# A minibinder against a Campylobacterales CoA-binding protein

The starting design is a 75-residue minibinder that lays two helices and its C-terminal loop against a CoA-binding protein from Campylobacterales. Every structure and binding effect described here is computed, not measured.

Target sequence: MLNNSQSKTIVDIIKKCKNIAVVGLSPNQNKPSYEVSKYLQERGYEIFPVYPKKCVILGKESVSSIRKINENVDLVLMFRKGEFATELIDDISAKGIKNFWLQLGITNDNVRLLCEELGINFVQDACIKIEINKMEIDKQTANQ

Starting binder: NMSEKEEEELFKRAVVAGQTAYFLTSEEEALREVEKVLGGESEVSRRLRERARELMADPGEVKRYFVENLYDDEE

Backbone model:
């Protein structure tokens, strides 16, 4: 585990969330945002692509902001530079979204503190695909 | 035969393919995944394998490479 203070939050998100808004989901299949999102979709998560240009990504039309997603969103997963989280937290709070995840290498400690105040579960500097694989390996080992 | 841009895109694809193994298992497993993408014994493949090995020697550099080169589509 990369961060013990995040382990329970990570497990809860993976087990309980279904509808994921992916901010910075590129249509370029060689990008980590696409690879990770496809992996999630294959495991039954519902992916809502958030991308500046209107196009079809993983079989869904993108929207330019999470504000334009009409469906319930359980998790916002971000593949943008950390300063973007500062702008995004207002939209997350306004929509009543309870889980916010900054992908591997991305941090924003000011947003972390805001999420604590707002009751939003926050993960940073972790890859959701890797964390799911860790859980699958641990379950496999426990069944031995 | 391959342009610098094409070579860079191939390298990016290879590094992304190794990501899960790198942070879950080991550098050696990651480099095996990188090799599957690069393939062959071409001069380009040899050069990119060496570059991947240098990058993957430091996890902090891998994370920085991701943030700086792979996450933002404004390029």
């Amino acid at each position: 585990m990369l961060n013990n203070s995040q382990s329970k939050t990570i497990v809860d998100i993976i087990k309980k969330c279904k509808n994921i808004a992916v901010v910075g989901l590129s249509p370029n299949q060689n990008k980590p945002s696409y690879e990770v999102s496809k992996y999630l979709q294959e495991r039954g998560y519902e992916i809502f692509p958030v991308y500046p240009k209107k196009c079809v990504i993983l079989g869904k039309e993108s929207v330019s902001s999470i504000r334009k997603i009409n469906e319930n969103v359980d998790l916002v997963l971000m593949f943008r530079k950390g300063e973007f989280a500062t702008e995004l937290i207002d939209d997350i709070s306004a929509k009543g979204i309870k889980n916010f995840w900054l992908q591997l290498g991305i941090t924003n400690d000011n947003v972390r503190l805001l999420c604590e105040e707002l009751g939003i579960n926050f993960v940073q500097d972790a890859c959701i695909k890797i964390e799911i694989n860790k859980m699958e390996i641990d379950k496999q080992t426990a069944n031995q | 035969n391959m342009s610098e841009k094409e070579e860079e895109e191939l390298f990016k694809r290879a590094v992304v393919a190794g990501q899960t193994a790198y942070f879950l298992t080991s550098e050696e497993e990651a480099l095996r995944e990188v090799e599957k993408v690069l393939g062959g014994e071409s001069e380009v493949s040899r050069r990119l394998r060496e570059r991947a090995r240098e990058l993957m020697a430091d996890p902090g550099e891998v994370k920085r490479y991701f943030v700086e080169n792979l996450y933002d589509d404004e390029e």

On binder helix 1, R13 rests against target N30, and V16 against P32 and E35. Binder Q19 and F23 share target L104, F23 also reaches I130, and binder L24 lies along the target helix bearing N133, K134 and I137.

On helix 4, K63 crosses target L104 and G105 and forms a salt bridge with D125, while V67 meets G105, and F66 and L70 sit against P32. In the binder's tail, Y71 contacts target P32, F79 and I106 and hydrogen-bonds to the L104 backbone, and D73 leans on target Y51.

## The tail and the face of helix 1

Following T25→Y, D73→P and E74→D in the first round, predicted binding is about unchanged. Y25 reaches target I137, where threonine had no steady partner, P73 trades target Y51 for R80, and position 74 stays unengaged. Binder T20 also picks up target K129, but the added contacts bring no clear benefit, and the start remains the incumbent.

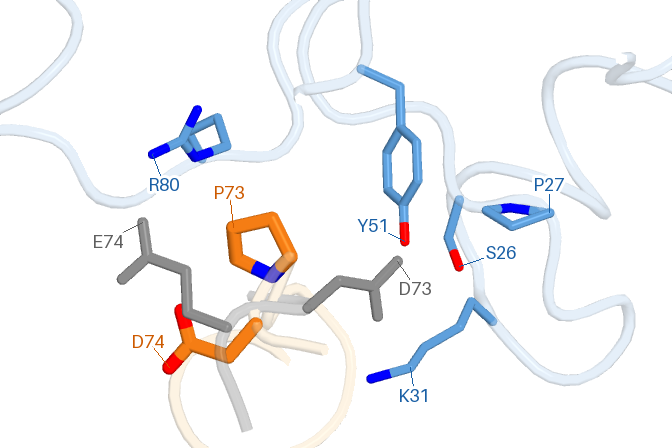
D73→P and E74→D near target K31, Y51 and R80, with old side chains gray, new ones orange and target residues blue. Throughout, dashed lines are the polar contacts of just the one model drawn; the discussion ignores those that don't recur across predictions.

R13→M, F23→Y and L24→F together make what is predicted to be a far worse binder. The variant cannot be placed reliably on the target. Larger rings may crowd target I130 and its neighbours, though losing the arginine at target N30 could matter as much.

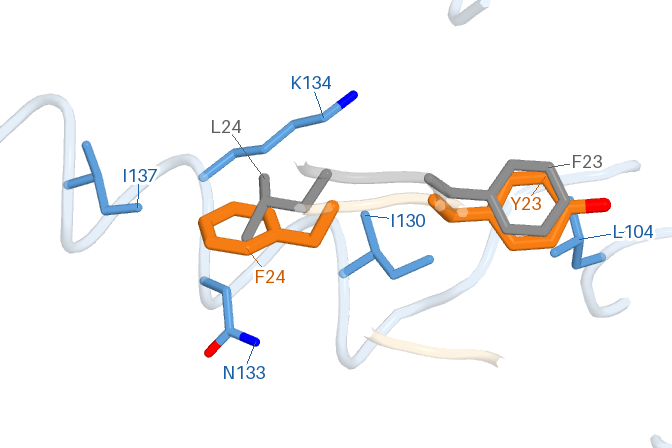
L24→F and F23→Y beside target L104, I130, N133, K134 and I137.

The expected effect of V16→K alone is much weaker binding, and no dependable binding mode emerges. Lysine might seem a partner for target E35, but valine also covers the P32 ring, a job that probably suits a compact, nonpolar side chain better.

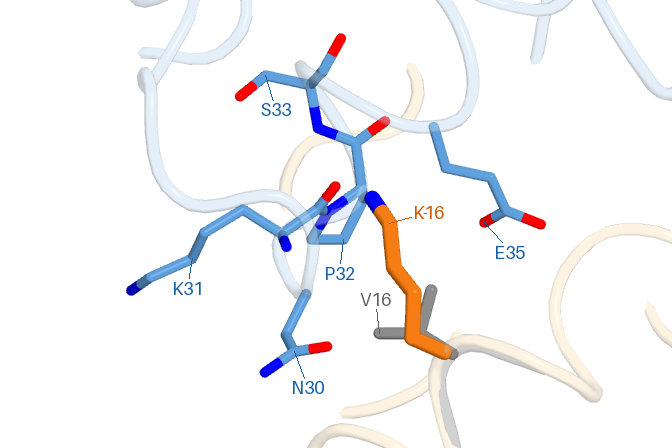
V16→K, laid onto the earlier design's pose, near target P32 and E35.

With R13→N, V16→F and K63→Y, predicted binding deteriorates sharply relative to the incumbent, and the binder's position becomes uncertain. Tyrosine cannot replace the salt bridge to target D125, and phenylalanine may be too bulky beside P32, but the effects cannot be separated.

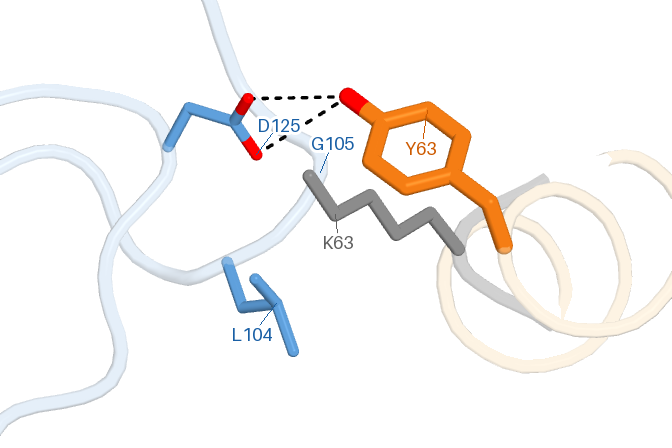
K63→Y beside target L104, G105 and D125.

Following R13→N, F23→L and L24→I, the modelled complex shows severely impaired binding, with no trustworthy arrangement. Positions 23 and 24 stay hydrophobic, so their shape may matter against target L104, I130 and I137, or the shared R13→N mutation may be hurting both this round and the previous one.

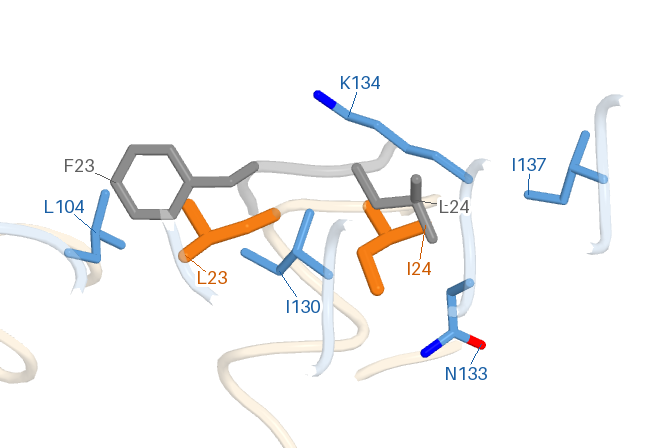
L24→I and F23→L against target L104, I130, N133 and I137.

## Position 73 and the surface around target L104

D73→R gives a predicted worse binder. The aspartate lay against target Y51, whereas the arginine ends up close to target K81. Repulsion between the positive charges is a plausible cost, apparently not repaid by a new salt bridge from binder D72 to target K31.

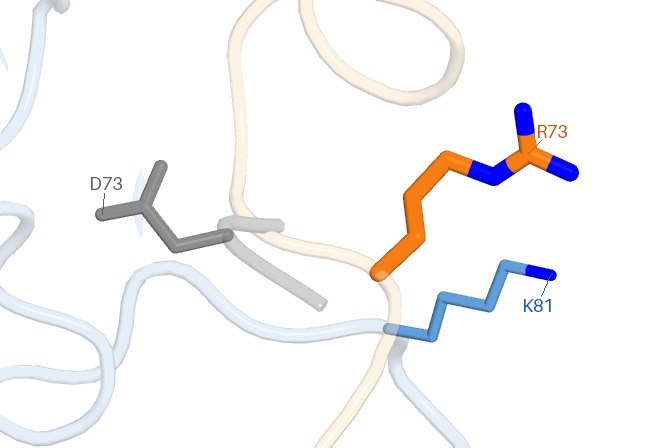
D73→R near target K81, with the old binder laid onto the new pose.

The expected effect of Q19→M, F23→Y and V67→L is weaker binding. Y23 and L67 keep their predecessors' partners, but M19 only grazes target L104 and I130, and binder K63 comes off L104. Thinner coverage of that leucine may outweigh the new contacts of binder E9 with target N30 and binder L24 with I130.

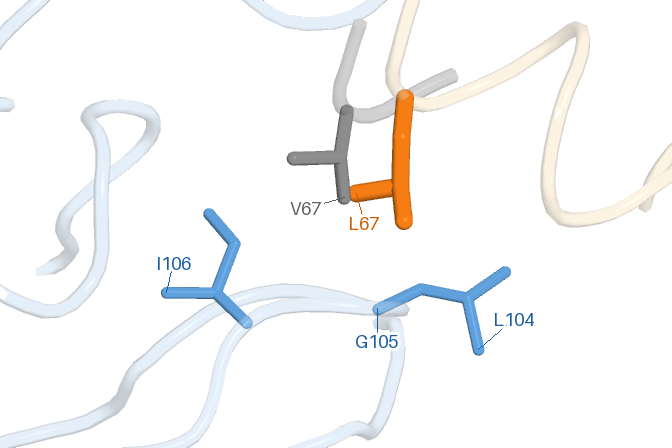
V67→L beside target L104, G105 and I106.

For L24→S, F66→Y and D73→Y, computed binding falls below the incumbent's. S24 hydrogen-bonds to target N133 but gives up K134 and I137, Y66 adds target L104 to P32, and Y73 moves from target Y51 to bond with R80. The binder shifts, gaining contacts at target N30, K31 and K129 while its F23 and K63 both leave L104. New polar contacts seem a poor exchange for the original packing.

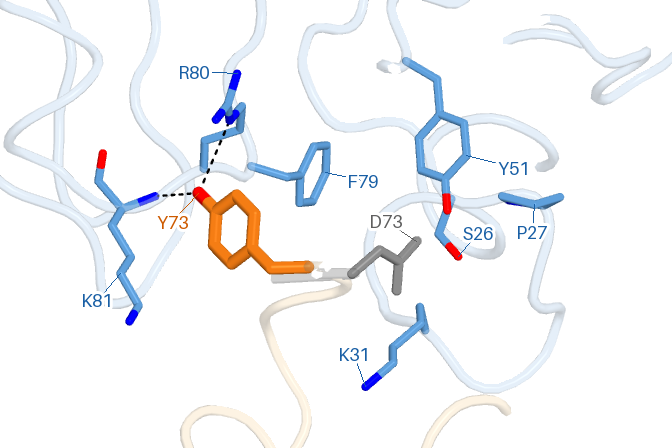
D73→Y among target K31, Y51, F79, R80 and K81.

Following R13→M, F66→I and Y71→S, predicted binding is greatly impaired, and no convincing complex forms. Y71→S is a natural suspect, since serine is too short to span target P32, F79 and I106 and reach the L104 backbone, but it is not tested alone.

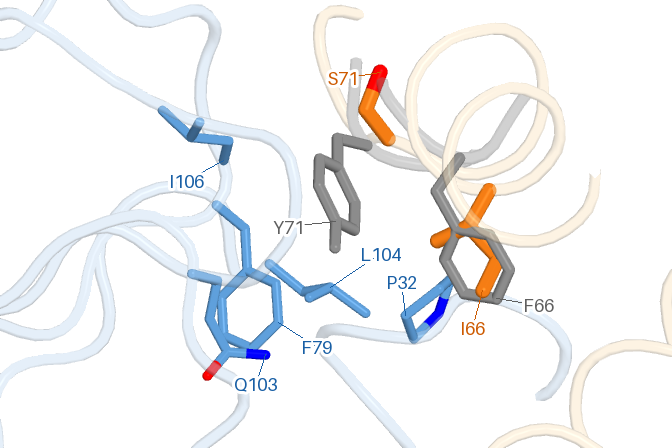
Y71→S and F66→I near target P32, F79, L104 and I106.

## The tail and helix 4 at target K31 and P32

K12→G, D73→P and E74→D yield a predicted better binder, which becomes the incumbent. P73 again exchanges target Y51 for R80, while positions 12 and 74 have no steady target contact before or after. Proline may usefully stiffen the tail, yet the same tail mutations were neutral alongside T25→Y. The contacts do not explain the difference.

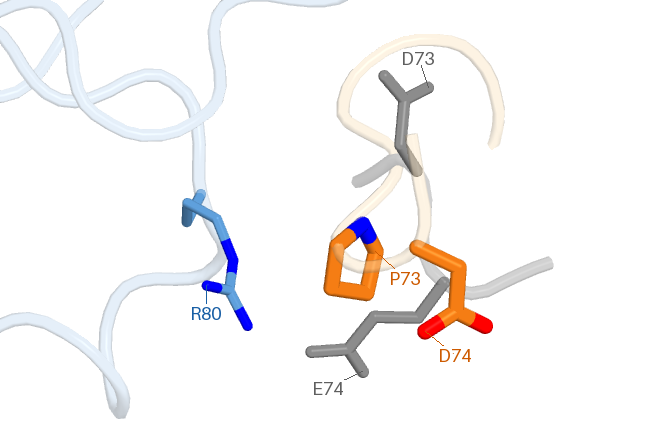
D73→P and E74→D near target R80, with the old binder laid onto the new pose.

The expected effect of R13→Q, L70→E and E75→T is far weaker binding, without a reliable placement. In the incumbent, L70 covers target P32 and E75 forms a salt bridge with target K31. Putting a carboxylate against the proline ring and removing that ion pair could both be costly, as could the change facing target N30.

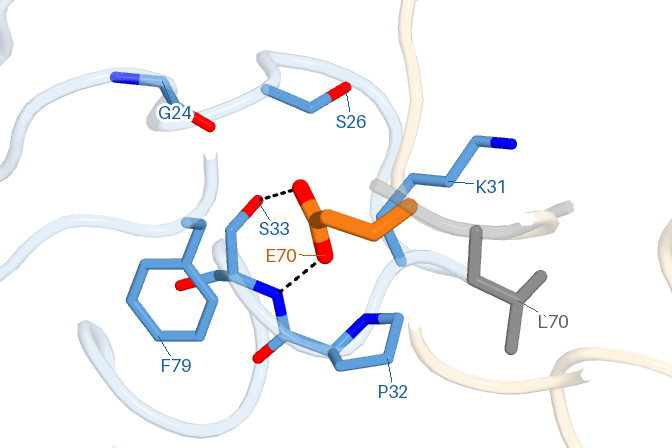
L70→E near target S26, K31, P32 and F79.

With F66→L, predicted binding improves on the incumbent, and the mutation is carried forward. Phenylalanine pressed against target P32, whereas leucine only brushes P32 and L104, and binder L24 gains target I130. A smaller hydrophobic side chain here may let the rest of the interface settle.

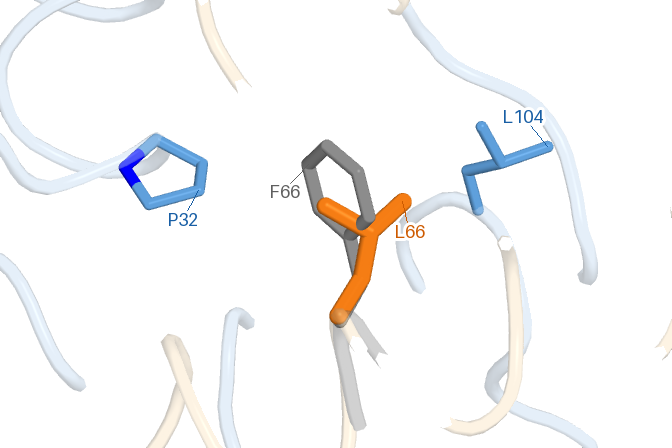
F66→L beside target P32 and L104.

## Helix 1 along target I130 to I137

Following Q19→T, T25→Y and D72→P, the modelled complex shows improved binding, and all three join the incumbent. Position 19 touches the target only lightly either way, Y25 gains target I137, and binder L66 now sits properly on L104. P72 gives up the aspartate's bonds to target R80 and the K81 backbone, and its own backbone hydrogen-bonds to K31. Wider hydrophobic coverage and a stiffer tail could both contribute.

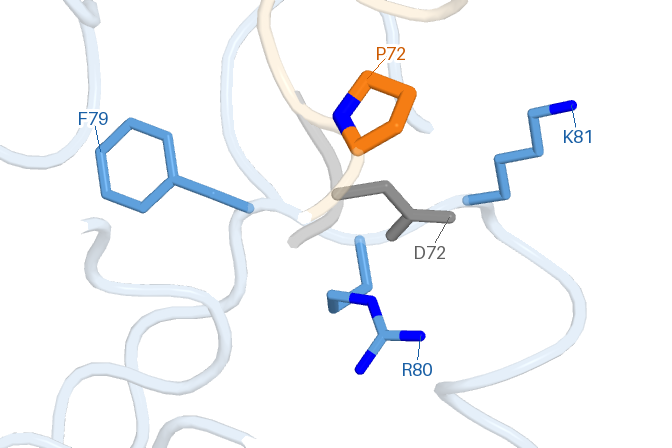
D72→P near target F79, R80 and K81.

Y25→F is predicted to be a roughly neutral change, so tyrosine stays. Either ring lies on target I137, suggesting that the hydroxyl adds little. The backbone bond from binder P72 to target K31 disappears without evident cost.

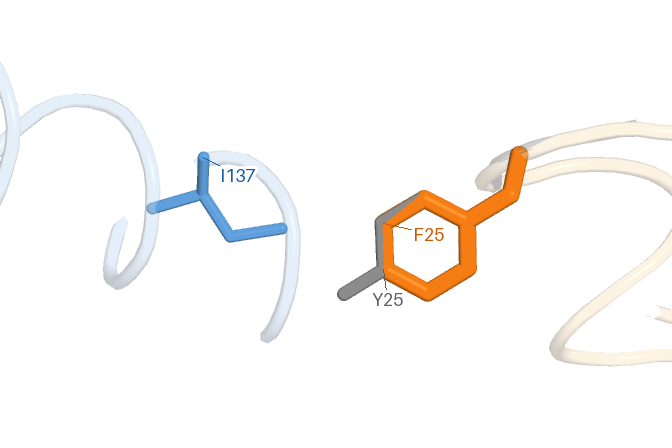
Y25→F against target I137.

The expected effect of V16→H, L24→W and L70→F is much weaker binding. H16 leaves target P32 and merely skims N30 and E35, while W24 contacts target I130 and N133 but loses K134 and I137. F70 stays on P32, though binder L66 parts from L104. These larger rings appear to fit less well than the aliphatic side chains they replace.

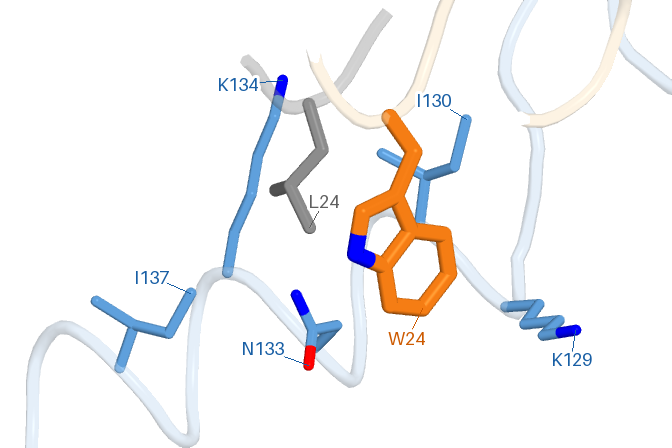
L24→W beside target K129, I130, N133, K134 and I137.

## Helix 4 and its junction with the tail

For K63→R, L66→P and L70→Y, predicted binding deteriorates steeply against the incumbent, and the docking becomes ill-defined. Proline probably disrupts helix 4, which carries contacts to target P32, L104 and D125, although the other two mutations may share the blame.

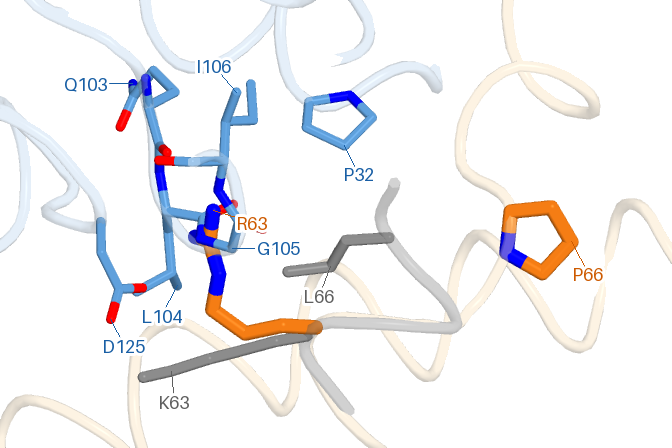
K63→R and L66→P, laid onto the earlier design's pose, near target P32, L104 and D125.

Following L24→F, L70→V and D74→E, computed binding is heavily impaired. F24 adds target I130, but binder T20 and F23 lose it and Y25 loses I137, as though the new ring displaces its neighbours. V70 keeps target P32 and gains a backbone bond to K31. E74 hydrogen-bonds to target S26, N28 and Y51 but lacks the K31 salt bridge that D74 makes in the incumbent.

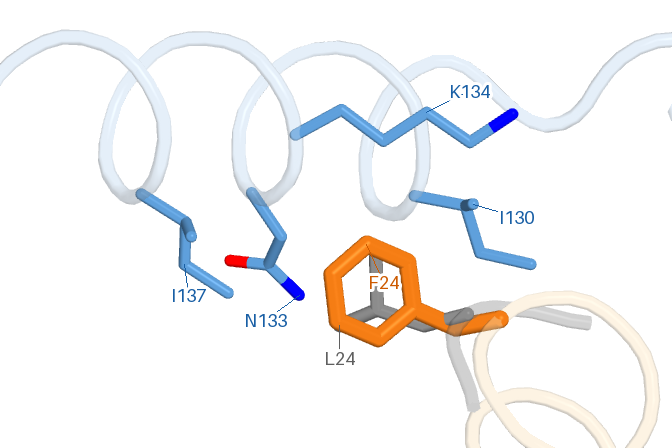
L24→F against target I130, N133, K134 and I137.

R13→M, N69→F and D74→T give a predicted far worse binder. M13 still meets target N30, and F69 bonds through its backbone to target K31, which asparagine hardly reached. T74 moves to target K81, abandoning the K31 salt bridge and the bond to Y51. The binder shifts, losing its K63 packing against D125 and its P72 bond to K31, so a loosened tail is one possible cause.

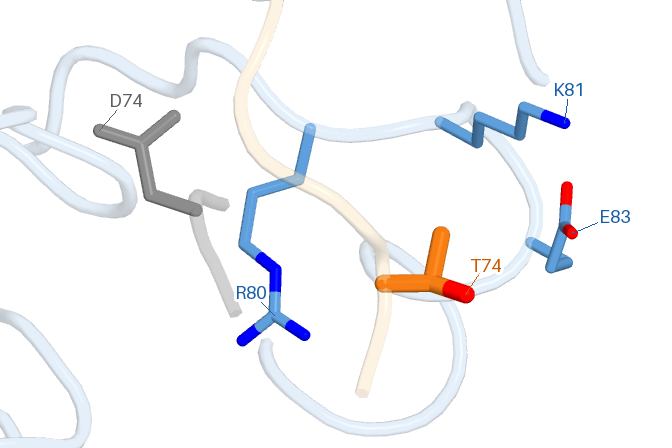
D74→T near target R80, K81 and E83, with the old binder laid onto the new pose.

## The whole interface

The best design carries K12→G, Q19→T, T25→Y, F66→L, D72→P, D73→P and E74→D. It is predicted to bind far better than the start, through a confidently modelled interface.

Final binder: NMSEKEEEELFGRAVVAGTTAYFLYSEEEALREVEKVLGGESEVSRRLRERARELMADPGEVKRYLVENLYPPDE

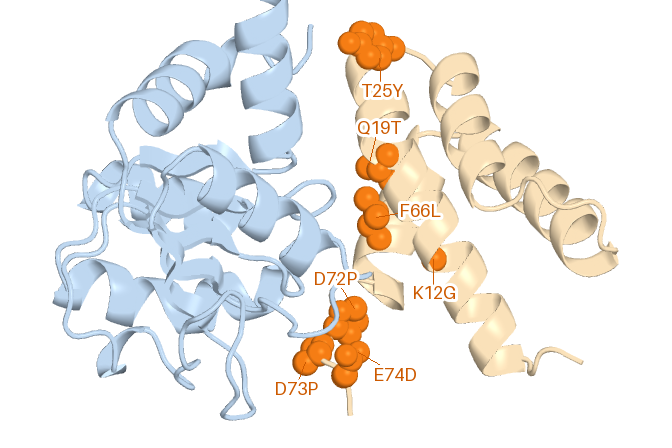
The final complex, with the target pale blue, the binder pale orange and side chains that differ from the start as orange spheres.

The predictions favor a closely fitted hydrophobic centre, with binder V16 and L70 on target P32, binder F23 and L66 on L104, and V67 on G105. Binder Y71 spans target P32, F79 and I106 and bonds to the L104 backbone. Single mutations support valine over lysine at 16 and leucine over phenylalanine at 66. Along the target helix, binder T20 and F23 cover I130, leucine is the preferred residue at 24, and either tyrosine or phenylalanine at 25 serves against I137.

At the edges, the favored design pairs binder K63 with target D125 and binder D74 with target K31, and sets P73 of a proline-rich tail against target Y51, P52 and R80. It also keeps R13 at target N30. Every variant replacing binder R13, K63 or L70 fares far worse, though none changes these positions alone.

The predictions most directly disfavor lysine at 16 and arginine at 73, near target K81. With less certainty, because the mutations come in groups, they also argue against bulky rings at 16 and 24, a charge at 70, proline within helix 4, a small residue at 71 and giving up the aspartate at 74.